Biochemist: The site is a charged, largely helical patch on a CRISPR-associated protein from Fusobacteriales. How can a nanobody satisfy its interleaved acids and lysines while covering the hydrophobic groups between them?

The target: MKHKVIVFLSHDLDDIQKNELKVKYGVEEIIFLPEDLQKIWSNVFCDENYVKDLEKLKIFMNNNLKEKDCIIAQGNWGYVYTLVTEAKKNGFIPLYGFSYRDGEDKIVNGEKVRISKFKHVKFMEY

The starting nanobody, numbered sequentially: QVQLQESGGGLVQAGGSLRLSCAASAAIFRNYDMGWYRQAPGKERAAAAAASTAGDTVAADSVKGRFTISRDNAKNTVYLQMNSLKPEDTAVYYCAAWTSRRLPVDYWGQGTQVTVSS

Folding the sequences together gives this model.
């Protein structure tokens, strides 16, 4: 069965992440949030719309996924907790990316400089 | 014209090894992520391993540690080294190619049968 993933992130997936979703989770379609929902996810405010905006995200998730489809959720802790809880109730697989900081030597102006960069290891299930 | 051509399938005893090859056109090999899908009897076709154009690889948990995918840039060929084969690895293995931008497979090979006897 071909599965889908909804991406609740403020950044894009790279090729390694996309191939992992395909190979480990059978994902053949990636659903990004519509612009209005992406703004909500990227900019959570503590105001009168907090609960209503979260409900919009839950409805979107539930309307677009079937059993064993995935979400990737990283961001506001309250929103992530609620979406993960709802995903589990509906048989969806809630994922997060596990990464290490990794040091790398580069030549800048003829000198070796150590810089830190982000390296994806794998997706983990909540 | 053939875009992906598999070879190396066959009959092997459990515990044995087999190496599948997939020759690709230069255009596909240079521009597409590639991998192997398999379809066991009565099951849906599923990805077993993938390699990006940059050489990063991933394998399904069911084959991790036993199957290794690699790319040979000089020969425009992708290999699947299959070790410690089990009867449940019996399937038709398909070479596949897709762009990093889209996940659906754009090109399929014809498939090669792998049969693992107990």

Structural biologist: We can compare mutations round by round, each against the best design so far, the template. Structures and binding effects here are model predictions, so experiments might show otherwise.

Biochemist: Start with S52F+R101E.

Structural biologist: Ser52 in CDR2 grazes the target's Asn19, and Arg101 in CDR3 grazes its Lys18. The pair is predicted to diminish binding sharply, and no reliable complex emerges. Added bulk or reversed charge could be responsible.

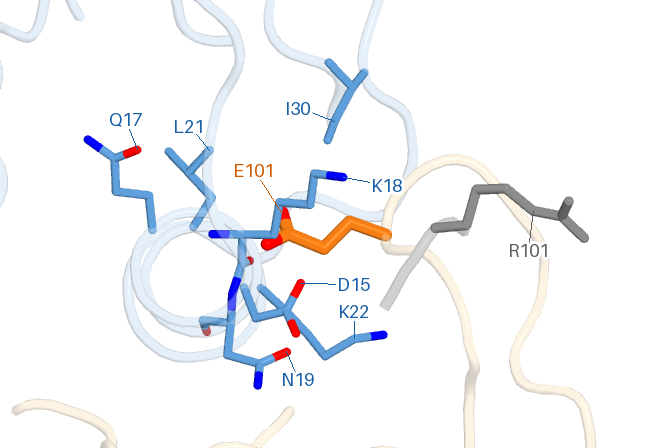
R101E overlaid on the template's pose near target Asp15, Lys18 and Ile30, with old side chains gray, new ones orange and target residues blue. In every panel, a dashed line is a polar contact in that particular model; the text follows the consensus of the predictions, so the two can differ.

Biochemist: What about D33Y+D56G+A59T?

Structural biologist: Asp33 in CDR1 hydrogen-bonds to the target's Asn19, close to the like-charged Asp15. In CDR2, Asp56 rests against target Ile16, while Ala59 skims Val23 and Lys24. These mutations are predicted to diminish binding greatly, leaving the placement uncertain. Tyrosine may be too large beside Asn19, though glycine also removes a packing side chain.

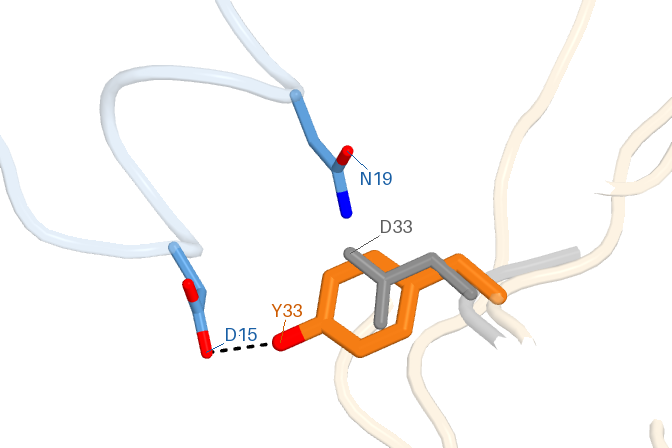
D33Y beside target Asp15 and Asn19.

Biochemist: And A59M+V105E?

Structural biologist: Ala59 is peripheral, and Val105 in CDR3 only brushes the target's Lys22 and Glu28. Together they are predicted to diminish binding severely, with no dependable pose. An acid near Glu28 might be repelled, but methionine's part is unknown.

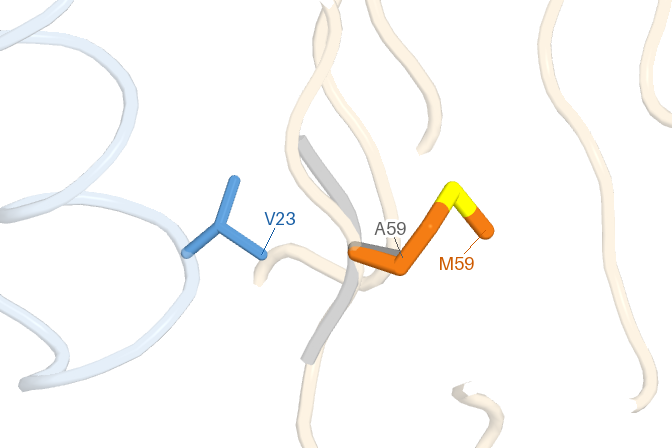
A59M beside target Val23.

Biochemist: What does D33G+V105I do?

Structural biologist: It replaces the Asn19 partner at 33 and enlarges the valine near target Lys22. This too is predicted to diminish binding steeply, without a settled complex. Glycine removes the charge near Asp15 but also the side-chain hydrogen bond, which may matter more.

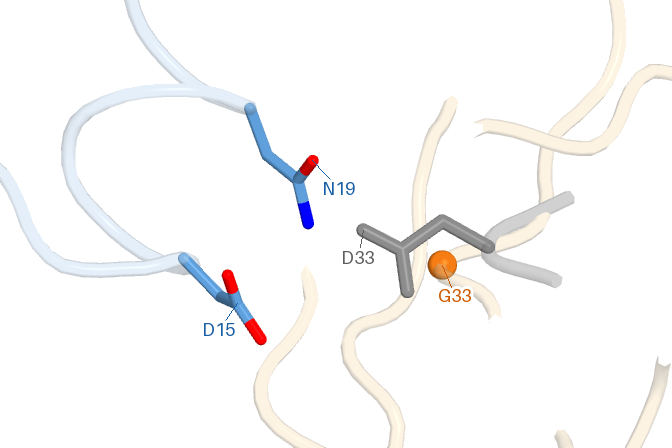
D33G near target Asp15 and Asn19.

Biochemist: How about R101T+P104T?

Structural biologist: Both sit in CDR3, Arg101 just reaching the target's Lys18 and Pro104 its Glu28. The pair is predicted to boost binding and becomes the template. The threonines remain marginal, while Val58 loses its packing on target Lys24 and Trp98 its packing on Asn19. The contacts don't explain the gain; replacing proline may let the loop relax.

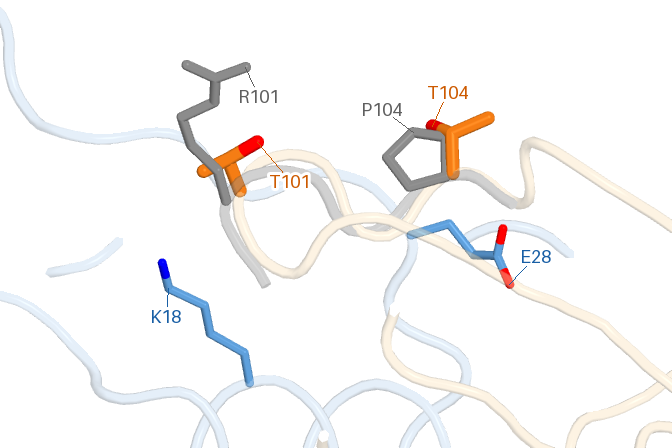
P104T and R101T with target Lys18 and Glu28.

Biochemist: What happens with R30S+D33S?

Structural biologist: Arg30 in CDR1 has no lasting target contact, and Asp33 still bonds to Asn19 beside Asp15. These mutations are predicted to boost binding, so both are carried forward. Ser33 keeps the hydrogen bond without the charge, plausibly relieving repulsion, while Ser30 stays clear of the target. Val58 and Trp98 recover their lost packing.

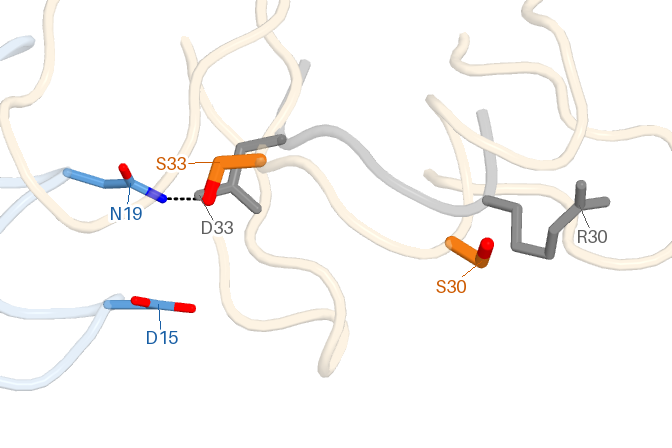
D33S and R30S with target Asp15 and Asn19.

Biochemist: Then V58L+S100Y?

Structural biologist: Val58 in CDR2 lies across the target's Asn19, Glu20, Val23 and Lys24. Ser100 in CDR3 hydrogen-bonds to Asp15 and, through its backbone, to Lys18. The combination is predicted to diminish binding. Leu58 no longer covers Val23 or Lys24, and Tyr100 keeps the backbone bond but merely leans on Asp15. Either loss could contribute.

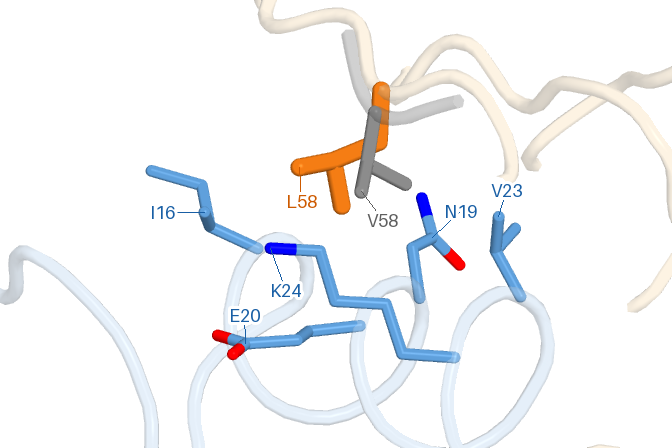
V58L against target Asn19, Glu20, Val23 and Lys24.

Biochemist: What of R102I+T104D?

Structural biologist: Arg102 skirts the target's Glu28, Glu29 and Ile30, and in this template Thr104 hydrogen-bonds to the Glu28 backbone. The exchange is predicted to diminish binding. Ile102 gains no firm contact, and Asp104 loses that bond. Removing a positive charge and adding a negative one probably suits this acidic edge poorly.

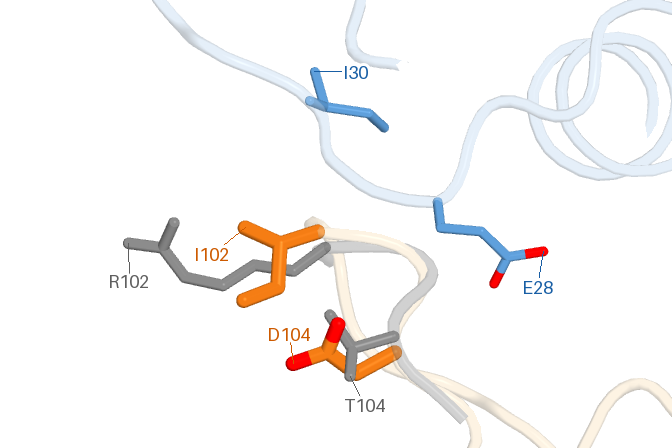
R102I and T104D near target Glu28 and Ile30.

Biochemist: And A50R+W98H?

Structural biologist: Ala50 in CDR2 sits against the target's Asn19. Trp98 in CDR3 hydrogen-bonds to that asparagine and packs against it and Lys22. The model expects this pair to diminish binding drastically and finds no convincing arrangement. Arginine may crowd Asn19, while histidine offers less surface than tryptophan.

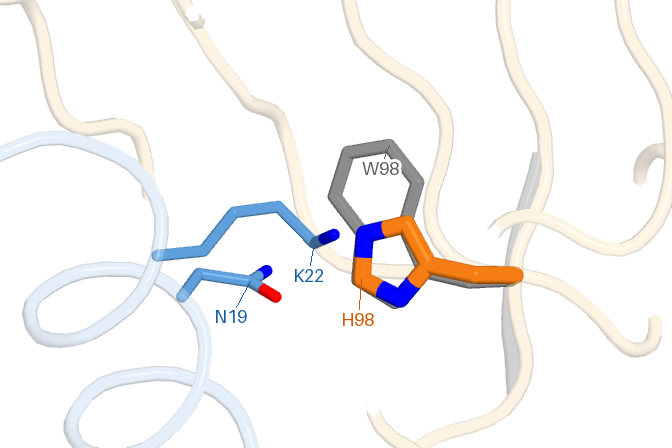
W98H overlaid on the template's pose beside target Asn19 and Lys22.

Biochemist: How does S33Y+S100V fare?

Structural biologist: Ser33 bonds to the target's Asn19, and Ser100 to Asp15 and Lys18. Replacing them is predicted to diminish binding heavily, with the pose unresolved. Both new side chains are bulkier, perhaps too much so this close to the helix.

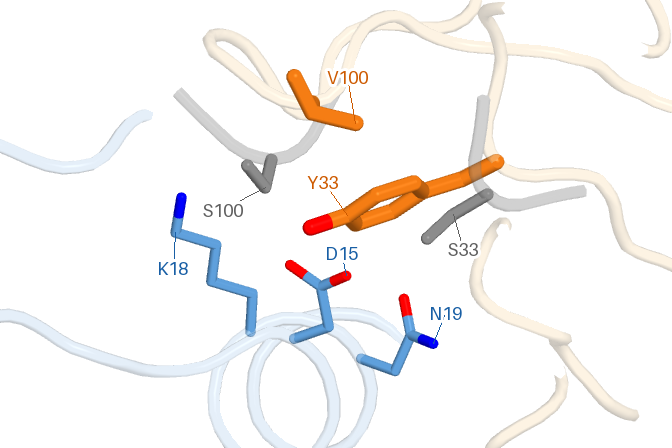
S33Y and S100V with target Asp15, Lys18 and Asn19.

Biochemist: What about T53V+V105F?

Structural biologist: Thr53 in CDR2 lightly touches the target's Asp15, and Val105 its Lys22 and Glu28. The pair is predicted to diminish binding substantially. Val53 has no stable contact. Phe105 packs against Lys22, but the framework's Tyr37 lets go of Glu28, and its Ala47 of Lys22. The ring seems to gain its contact at its neighbors' expense.

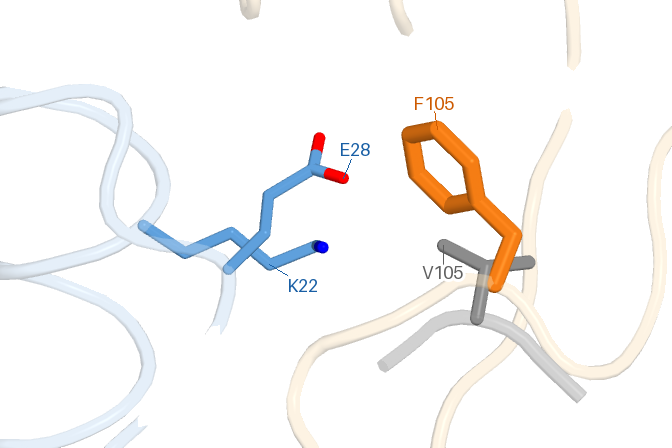
V105F beside target Lys22 and Glu28.

Biochemist: And A50G+A59S?

Structural biologist: Ala50 packs against the target's Asn19, with Ala59 at the fringe of Val23 and Lys24. These mutations are predicted to diminish binding. Ser59 stays peripheral. Gly50 makes a backbone hydrogen bond to Asn19, and Ser52 and Thr53 engage Asp15, but Ser33 and Trp98 lose their bonds to Asn19. Alanine's methyl may help hold that asparagine in position.

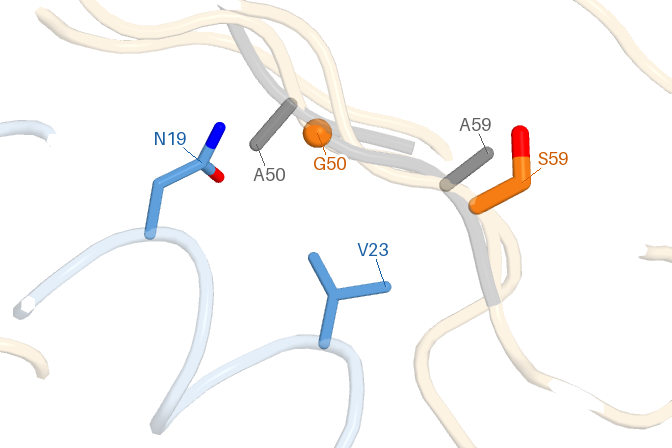
A50G and A59S near target Asn19 and Val23.

Biochemist: What comes of D56N+V58Y+T101R?

Structural biologist: Asp56 contacts the target's Ile16, Val58 spans the helix face, and Thr101 brushes Lys18, Ile30 and Phe32. Predicted binding is essentially unchanged, so the template stays. Asn56 adds a backbone bond to Asn19, Tyr58 preserves valine's contacts, and Arg101 remains marginal. Ser33 loses its Asn19 bond, so gains and losses may cancel.

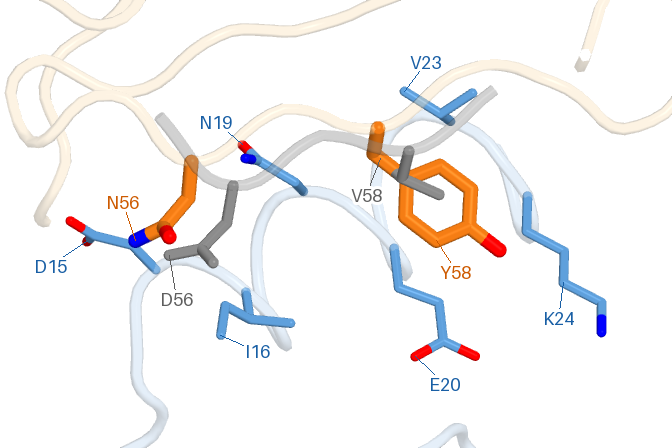
V58Y and D56N along target Ile16, Asn19, Glu20, Val23 and Lys24.

Biochemist: Consider S33G+A50N+S52R.

Structural biologist: All surround the target's Asn19: Ser33 bonds to it, Ala50 packs against it, and Ser52 grazes it and Asp15. The set is predicted to diminish binding profoundly and yields no credible pose. It removes a hydrogen-bonding group and adds bulk where space is probably tight.

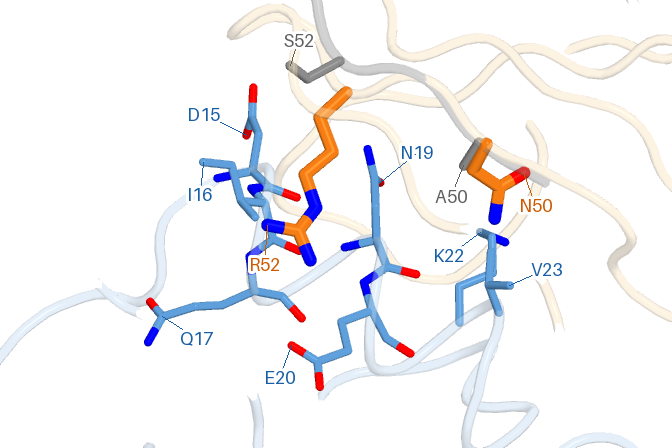
S52R and A50N overlaid on the template's pose near target Asp15, Ile16 and Asn19.

Biochemist: And S33L+V58R+L103Y?

Structural biologist: Ser33 and Val58 both meet the target's Asn19. Leu103 in CDR3 nestles among Lys18, Lys22 and Ile30, with a backbone hydrogen bond to Lys22. This combination is predicted to diminish binding sharply, and the nanobody has no well-defined position. Tyrosine may overfill leucine's niche, or arginine may repel target Lys24, but the effects can't be separated.

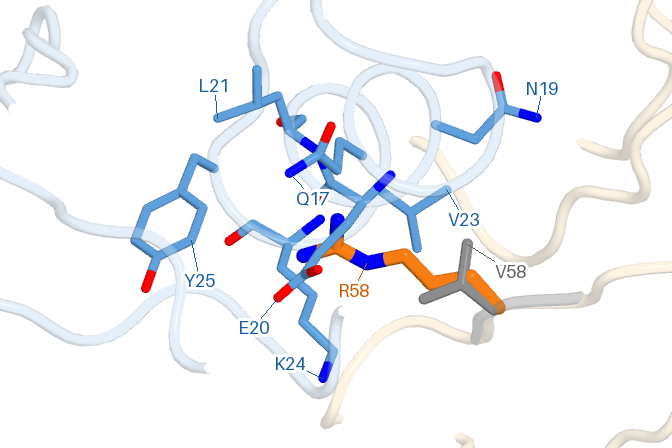
V58R overlaid on the template's pose near target Glu20, Val23 and Lys24.

Biochemist: What about A59E+R102K?

Structural biologist: Ala59 sits loosely by the target's Val23 and Lys24, and Arg102 by Glu28, Glu29 and Ile30. The pair is predicted to leave binding about level and isn't kept. Glu59 remains peripheral and Lys102 makes no persistent contact, so apparently little is gained or lost.

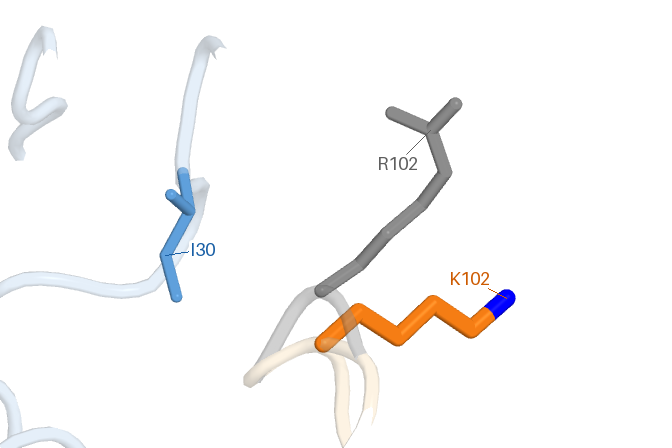
R102K near target Ile30.

Biochemist: How about A50I+A51L+S100T?

Structural biologist: Ala50 rests on the target's Asn19, which Ala51 only grazes, and Ser100 bonds to Asp15 and Lys18. The trio is predicted to diminish binding greatly. Ile50 extends to Lys22 and Val23, Leu51 makes no firm contact, and Thr100 loses the Asp15 bond. Ser33's bond to Asn19 and Ala47's packing on Lys22 also go, suggesting that added bulk displaces useful contacts.

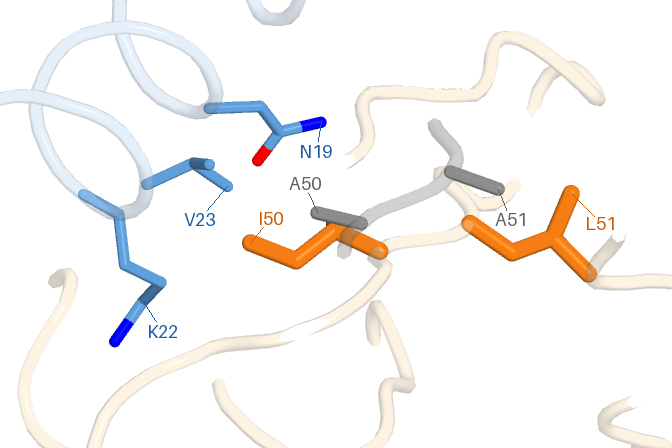
A50I and A51L with target Asn19, Lys22 and Val23.

Biochemist: And S100G+T101R+R102N?

Structural biologist: Ser100 has those same bonds, while Thr101 and Arg102 hover near the target's Ile30. This set is predicted to boost binding and becomes the template. Gly100 gives up Asp15 but keeps the backbone bond to Lys18. Arg101 forms a salt bridge with target Asp12 and packs against Phe32. Asn102 hydrogen-bonds to the Ile30 backbone and packs on Ile30 and Phe32. Arginine at 101 made no such bridge earlier, so its new neighbors may reshape the loop to allow it.

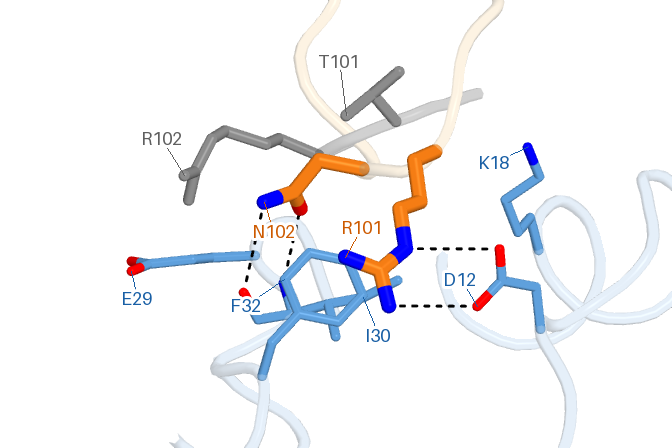
R102N and T101R with target Asp12, Lys18, Glu29, Ile30 and Phe32.

Biochemist: Which design is best overall?

Structural biologist: That one. It carries R30S+D33S+S100G+R102N+P104T, with Arg101 restored. These mutations are predicted to boost binding greatly over the start, and the modelled interface is confident.

Its sequence: QVQLQESGGGLVQAGGSLRLSCAASAAIFSNYSMGWYRQAPGKERAAAAAASTAGDTVAADSVKGRFTISRDNAKNTVYLQMNSLKPEDTAVYYCAAWTGRNLTVDYWGQGTQVTVSS

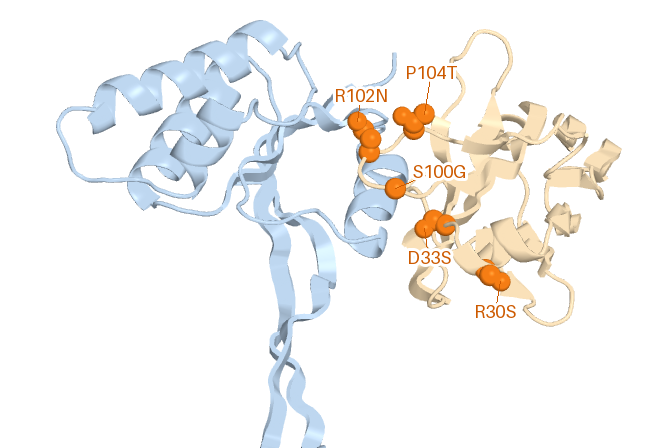
The final complex, with the target pale blue, the binder pale orange and side chains that differ from the start as orange spheres.

Biochemist: So what does this target want from a binder?

Structural biologist: The predictions favor a close fit around its Asn19: a small, neutral hydrogen-bonding residue at binder position 33, alanine at 50 and tryptophan at 98. Position 58 should cover the helix through Val23 and Lys24, as valine or tyrosine can. The target's Lys22 is enclosed by the nanobody's Tyr37, Ala47, Trp98 and Leu103, with Tyr37 also bonding to Glu28. At the rim, the binder's Asp56 pairs with target Lys119.

In CDR3, they favor Gly100, Arg101 and Asn102 together, reaching the target's Asp12, Ile30 and Phe32, with threonine at 104. They argue against extra bulk at 33, 50, 52 or 100, against replacing Val105, and against acids facing the target's Asp15 or Glu28. Since every round combines mutations, these preferences for individual positions remain inferences.